# Fitting an antibody to a charged helix and strand

Arginines and glutamates crowd this site, which spans a helical stretch and the neighboring strands of a DUF3363 domain-containing protein from Acetobacter tropicalis. Burying such side chains strips away their water, a cost that a binder must repay through charge pairing, hydrogen bonds or close packing.

Target sequence: MVAVGPEVAGPRPADREIVSVASRDGVYRADAHLAHARSMPRIPGGDANTYVASHVRRLEALRRAGVVERIEDGRWQIPGDYLERAAA

Starting antibody Fv: VH: QVQLQESGPGLVKPSETLSLTCTVSGGSVSSYKWSWIRQPPGKGLEWIGYISGSGTTYYNPSLKSRVTISVDTAKNQFSLNLNSVTAADTAVYYCARTDRVRSSSGFVQIVIDVWGQGTPVTVSS VL: DIVMTQSPLSLPVTPGEPASMSCRSSQSLLDDDGNNFLDWYLQKPGQSPQLLIYLASDRFSGVSDRFSGSGSGTNFTLKISRVEAEDVGVYYCMQRFEEPLTFGPGTKVDIK

Computed backbone of the complex, before any changes:
Amino acid sequence: MVAVGPEVAGPRPADREIVSVASRDGVYRADAHLAHARSMPRIPGGDANTYVASHVRRLEALRRAGVVERIEDGRWQIPGDYLERAAA
Amino acid sequence: QVQLQESGPGLVKPSETLSLTCTVSGGSVSSYKWSWIRQPPGKGLEWIGYISGSGTTYYNPSLKSRVTISVDTAKNQFSLNLNSVTAADTAVYYCARTDRVRSSSGFVQIVIDVWGQGTPVTVSS
Amino acid sequence: DIVMTQSPLSLPVTPGEPASMSCRSSQSLLDDDGNNFLDWYLQKPGQSPQLLIYLASDRFSGVSDRFSGSGSGTNFTLKISRVEAEDVGVYYCMQRFEEPLTFGPGTKVDIK
Repeated sequence: MVAVGPEVAGPRPADREIVSVASRDGVYRADAHLAHARSMPRIPGGDANTYVASHVRRLEALRRAGVVERIEDGRWQIPGDYLERAAA
Repeated sequence: QVQLQESGPGLVKPSETLSLTCTVSGGSVSSYKWSWIRQPPGKGLEWIGYISGSGTTYYNPSLKSRVTISVDTAKNQFSLNLNSVTAADTAVYYCARTDRVRSSSGFVQIVIDVWGQGTPVTVSS
Repeated sequence: DIVMTQSPLSLPVTPGEPASMSCRSSQSLLDDDGNNFLDWYLQKPGQSPQLLIYLASDRFSGVSDRFSGSGSGTNFTLKISRVEAEDVGVYYCMQRFEEPLTFGPGTKVDIK
């Protein structure tokens, strides 16, 4: 089934990276993701800052939809049910 | 039907702490985000801050040093403390619920959809 | 903070006629998915505010189809197709693109 309109709240394939970077407490940390991206042998798009920024924009869309909460600048709490669906 | 009722003293002296409570009925305080919003006499609306059911808070930077919002799940209430008040804090104070609705495109969104009736607070010596 | 402005601040109306009011934001409220995070509220005399429109153009449940919202980015419009006496009050726009949530100063709608 193809969604007709934009699907902000549902898991997307890109969310697997967000989930993989989140710590055991379910918190995505942009500085930790940037450090991880800089350690990668190949970064999609070639630039770690741009790569991480695209994931932060995804998190902000999820925040506006009420799926995640921003704890402070650069940190988002991801609820466990979303973590499970996005990791699958 | 979720209903919200503000309570607290209507008169507070300068330099003291304003304390208000919002009692939630018809729903659980844990299930939503909750805002405090105020309106000085004859003026517009100012958002004070919100608290989520998980306890995460966001405060308006103009008030952040003086404001605390908290939740009491046992009493199904959330509260506002505003320290060191002045006459500029005289206003009607509203509590409000933020809840999920669907857009016309099927998106889930969060909106402020239910407001309490408001409680007037005067700061006067 | 995102500054919201509204015009006119006072809007006298005649029942049965259309009315229109504007809201502007100091930065775009449009996200990458094409949603404008702009909501409209009506505060009738002696009442608390009530939600009319969210995401610039979506009517909240129970709101008359006489109300319509439009606009994108930094410029938004609320229209009432046929004003009724019960529409009197102050109309506020509010942005929820980012915290702190901010309201415009309001457009006061009164019968002429």

Numbering runs sequentially along each chain. All structures and binding changes come from a model's predictions, and none is measured. Each trial mutates the best design so far, called the reference, and is compared with it.

## The loops facing the target helix

Carrying heavy-chain Q109I, the binder in trial 1 is predicted to bind more strongly than the reference. This CDR-H3 glutamine only grazes target R64, while isoleucine brushes both R64 and A65, and heavy-chain F107 loses its packing against target E7 and V8. Such light contacts do little to explain the gain. The mutation is kept.

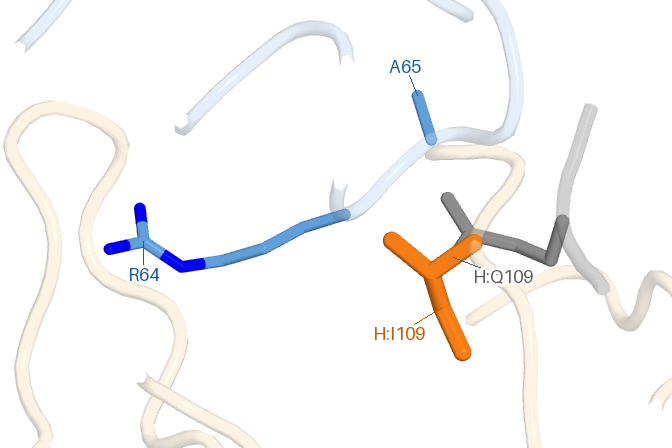
Heavy-chain Q109I near target R64 and A65, with the old side chain gray, the new one orange and target residues blue. In every panel, a dashed line is a polar contact in that particular model; the text follows the consensus of the predictions, so the two can differ.

With light-chain D32Y and R96S in trial 2, predicted binding suffers badly. In the reference, light-chain D32 of CDR-L1 forms a salt bridge with target R57, and light-chain R96 of CDR-L3 skims target R63 and R64. The model cannot place the variant reliably. Tyrosine lacks the charge for that bridge, a plausible cost, but the two mutations are not separated here.

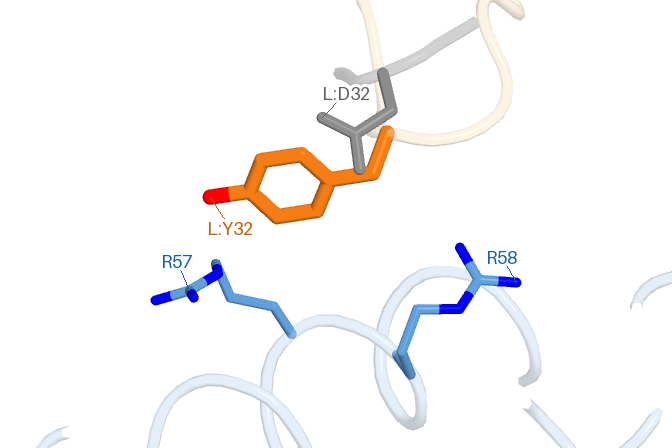
Light-chain D32Y with target R57 and R58.

## CDR-H2 and the target strand

Trial 3, heavy-chain T56Y with I109W, is likely a setback. The threonine in CDR-H2 hydrogen-bonds to target E69 and rests against it, while the isoleucine lies lightly on the helix. No trustworthy pose emerges. Either large ring might crowd its surroundings.

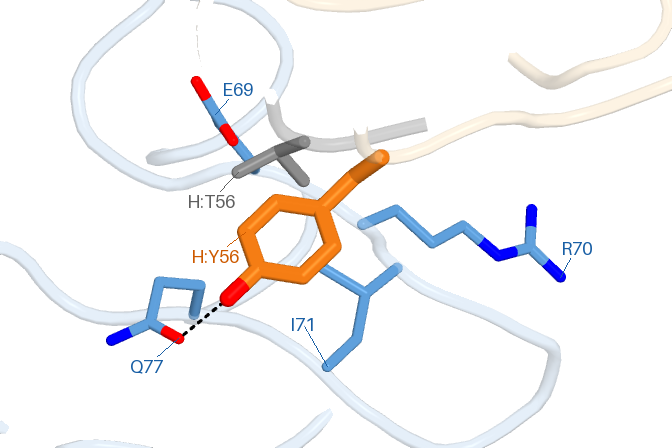
Heavy-chain T56Y with target E69, R70, I71 and Q77.

Carrying heavy-chain Y50W and T56V, the binder in trial 4 forms a stronger modelled interaction than the reference. The tyrosine's hydrogen bond to the backbone of target R70 gives way to a faint tryptophan contact with target R63. Valine, shaped like threonine but without the hydroxyl, sits against target E69 and Q77. Heavy-chain S52 also trades its hydrogen bond to E69 for packing, and light-chain E99 loses its salt bridge with R63. A closer fit may outweigh the lost polar bonds, though neither mutation can take the credit alone. Both carry forward.

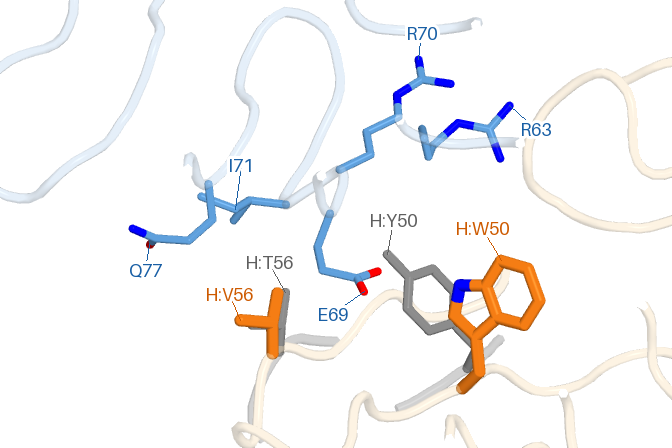
Heavy-chain T56V and Y50W with target R63, E69, R70, I71 and Q77.

## Around target R64 and E69

With heavy-chain R102K and I110Y plus light-chain F97E in trial 5, expected binding falls sharply. Heavy-chain R102 pairs with target E7. Heavy-chain I110 lies against target G66 and shares a backbone hydrogen bond with R64. Light-chain F97 leans on R64 and hydrogen-bonds through backbone to R63 and R64. The variant has no reliable pose. Backbone bonds can survive a mutation in principle, but new side chains may disturb the packing that aligns them.

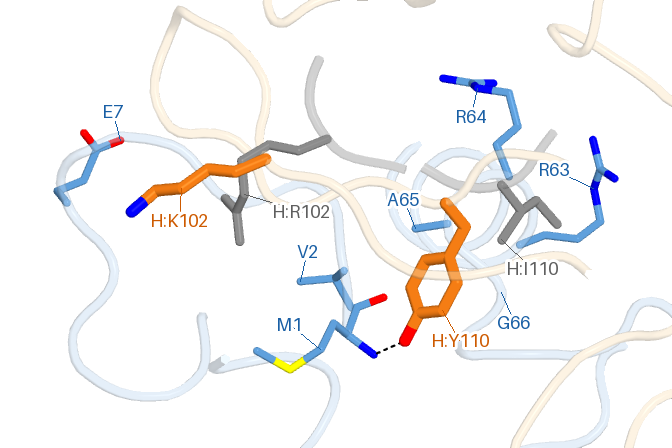
Heavy-chain I110Y and R102K with target residues including E7, R64 and G66.

Trial 6, heavy-chain Y58W with light-chain F37E and E98S, is likely a step backward. The tyrosine lies along target R70, I71 and E72, whereas tryptophan only grazes R70 and I71. Light-chain E37 retains the phenylalanine's packing against target R64 and adds a salt bridge, and light-chain position 98 swaps a faint contact with R63 for one with R70. The pose shifts: light-chain D31 also pairs with R64, but light-chain F97 loses its backbone bonds. New salt bridges apparently do not make up for the poorer fit.

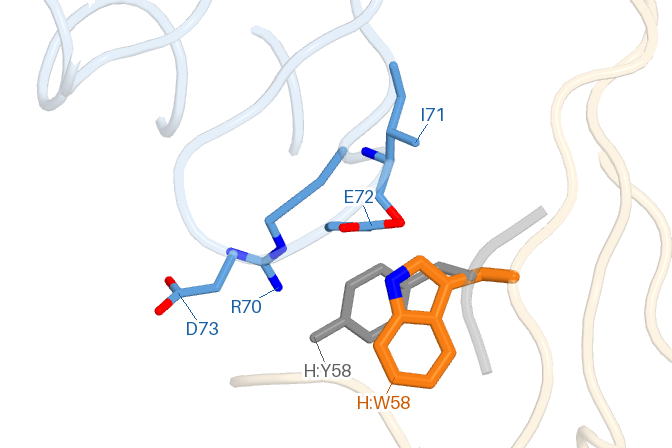
Heavy-chain Y58W with target R70, I71, E72 and D73.

Carrying heavy-chain K33G, S52E and G106A, the binder in trial 7 is predicted to bind far more weakly than the reference. The lysine in CDR-H1 forms a salt bridge with target E69, the serine nestles against that glutamate, and the glycine skims target E7. The variant's placement is uncertain. Removing a positive partner while putting a negative charge beside E69 plausibly makes this pocket hostile.

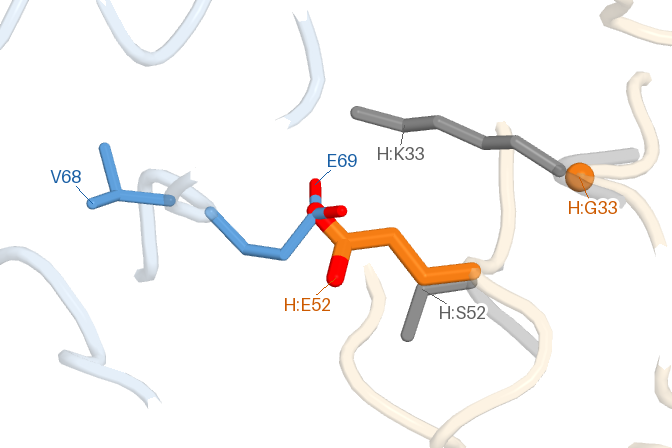
Heavy-chain S52E and K33G with target V68 and E69, the variant laid onto the earlier design's pose.

With heavy-chain Y58N and light-chain F97R in trial 8, computed binding suffers severely. Both aromatic rings are lost, the tyrosine from target R70 to E72 and the phenylalanine from target R64, and the model settles on no dependable pose. Asparagine offers less surface, and the new arginine may be repelled by the helix's positive charge.

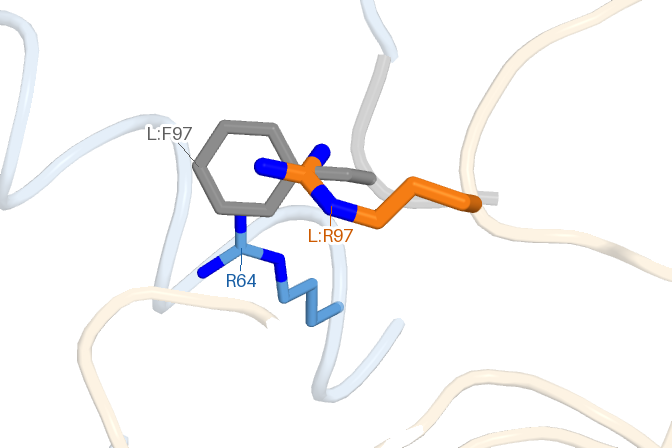
Light-chain F97R with target R64.

## The surface around target Q77

Trial 9, heavy-chain V56I and Y58W with light-chain F37Q, is likely a major setback. Isoleucine keeps valine's contacts with target E69 and Q77, and glutamine still lies against target R64, but tryptophan again meets the strand only lightly. Light-chain D31 and E99 gain salt bridges with R64 and R63, respectively. The contacts do not account for so large a loss.

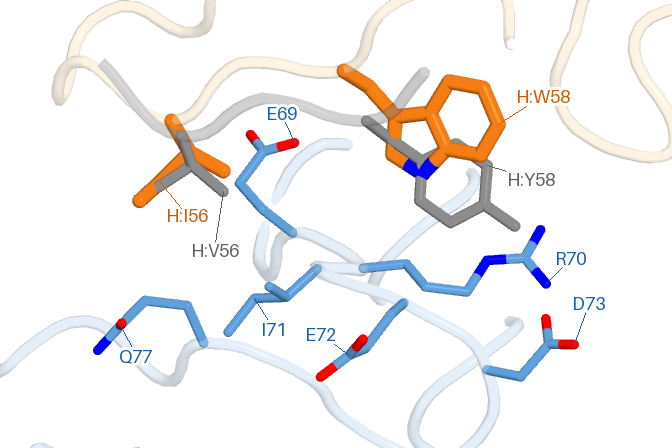
Heavy-chain V56I and Y58W with target E69 through D73 and Q77.

Carrying heavy-chain V56Q alone, the binder in trial 10 forms a much weaker predicted interaction than the reference. A compact side chain resting on target E69 and Q77 becomes long and polar, and no reliable pose remains. Since the tyrosine and isoleucine variants also lose, albeit with other mutations, this spot seems to prefer something no larger than valine.

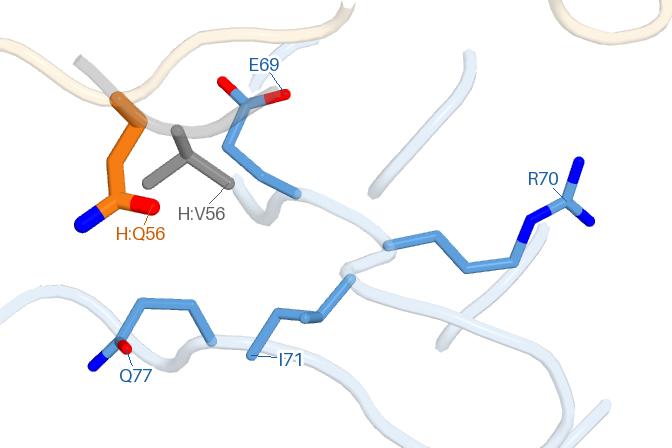
Heavy-chain V56Q with target E69, R70, I71 and Q77.

## CDR-H3 and the light-chain loops

With heavy-chain F107D and V108R plus light-chain R96S in trial 11, predicted binding improves. The phenylalanine and valine rest against target P6 and E7, respectively. Afterward, the aspartate has no consistent partner, the arginine brushes target A65, and heavy-chain I110 no longer lies against G66. Light-chain S96 skims target R63 and R64 as its predecessor does. Removing positive charge there may help, but the contacts offer no clear explanation. All three mutations are kept, and the tolerance of R96S here points toward D32Y as the trouble in trial 2.

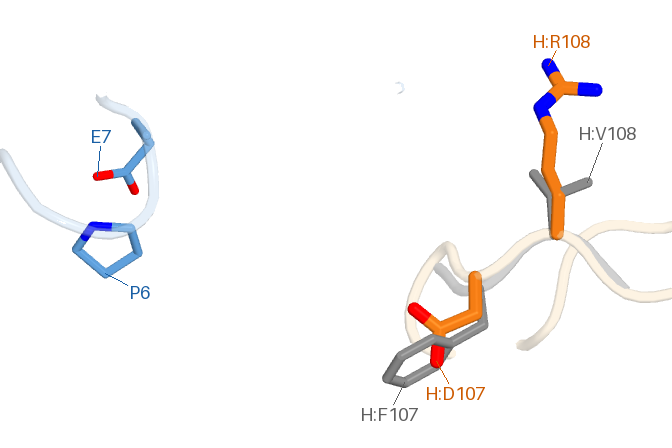
Heavy-chain F107D and V108R with target P6 and E7.

Trial 12, heavy-chain S52G and R100K with light-chain D32W, is likely a serious setback. Glycine retains little of serine's contact with target E69. Heavy-chain R100 hydrogen-bonds to the backbone of target A65, while lysine merely grazes A65 and G66. Tryptophan lies against target R57 but cannot replace the salt bridge. Any of these losses could contribute.

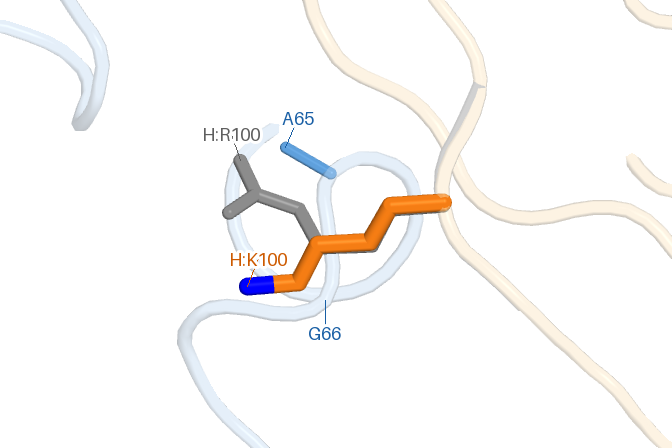
Heavy-chain R100K with target A65 and G66, the old binder laid onto the new pose.

## The strand from target E69 onward

Carrying heavy-chain K33V and light-chain S96L, the binder in trial 13 is expected to bind far more weakly than the reference. Valine cannot reproduce lysine's salt bridge with target E69, and leucine adds bulk where serine skims target R63 and R64. The variant cannot be placed with confidence.

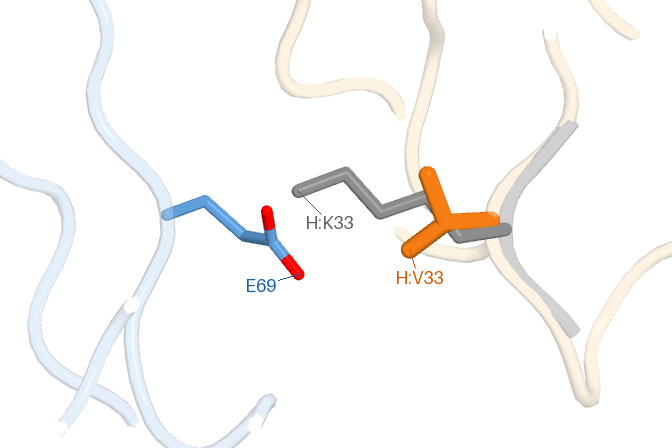
Heavy-chain K33V with target E69, the variant laid onto the earlier design's pose.

With heavy-chain K33N alone in trial 14, modelled binding drops steeply. The shorter, neutral asparagine scarcely reaches target E69. Light-chain E99 also loses its packing against target R70, and heavy-chain R100 comes close to the like charge of target R85. Together with the glycine and valine variants, this suggests that E69 needs a positive partner with enough reach.

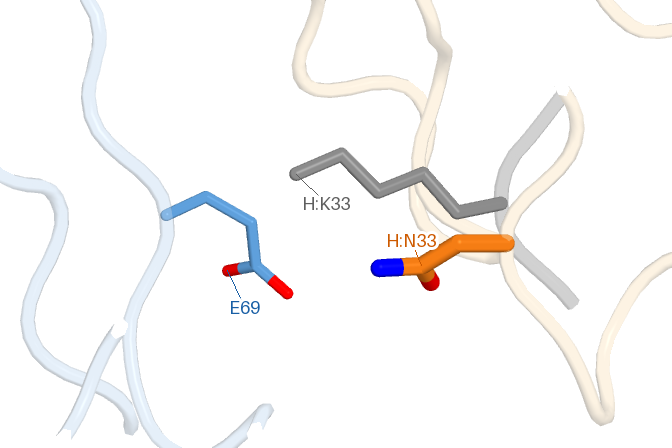
Heavy-chain K33N with target E69.

Trial 15, heavy-chain Y58W alone, is likely a setback. Tyrosine covers target R70, I71 and E72 and, in this reference, hydrogen-bonds to D73. Tryptophan keeps only the R70 packing, although light-chain E99 gains a salt bridge with R70. As in trials 6 and 9, the larger ring appears to fit the strand less well.

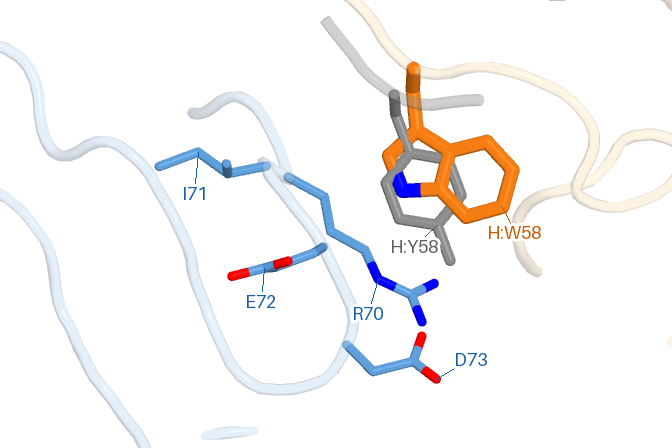
Heavy-chain Y58W with target R70, I71, E72 and D73.

## What the target asks of a binder

The best design comes from trial 11 and carries heavy-chain Y50W, T56V, F107D, V108R and Q109I with light-chain R96S. It is predicted to bind far better than the start, through a confidently modelled interface.

Final sequence: VH: QVQLQESGPGLVKPSETLSLTCTVSGGSVSSYKWSWIRQPPGKGLEWIGWISGSGVTYYNPSLKSRVTISVDTAKNQFSLNLNSVTAADTAVYYCARTDRVRSSSGDRIIVIDVWGQGTPVTVSS VL: DIVMTQSPLSLPVTPGEPASMSCRSSQSLLDDDGNNFLDWYLQKPGQSPQLLIYLASDRFSGVSDRFSGSGSGTNFTLKISRVEAEDVGVYYCMQSFEEPLTFGPGTKVDIK

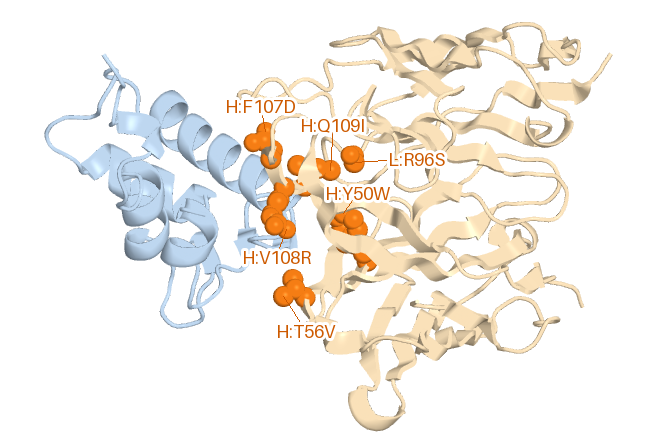
The whole final complex, with the target pale blue, the binder pale orange and side chains that differ from the start as orange spheres.

Along the target strand, the predictions favor lysine at heavy-chain 33 to pair with E69, compact valine at heavy-chain 56 against E69 and Q77, and tyrosine at heavy-chain 58 spanning R70 to D73. These preferences have the firmest support, each from a single mutation. Heavy-chain S52 also rests against E69, and heavy-chain framework K64 pairs with target E72.

On the helix, the evidence comes from contacts and combined mutations. The favored design uses light-chain aspartates 31 and 32 to meet target R64 and R57, respectively, and surrounds R64 with nonpolar light-chain F37 and F97 and heavy-chain I110. Light-chain F97 and heavy-chain I110 add backbone hydrogen bonds, and heavy-chain R100 bonds to the backbone of target A65.

The predictions argue against leaving target E69 or R57 without an opposite charge, enlarging heavy-chain 56 or 58, or giving up close packing and backbone bonds for extra salt bridges.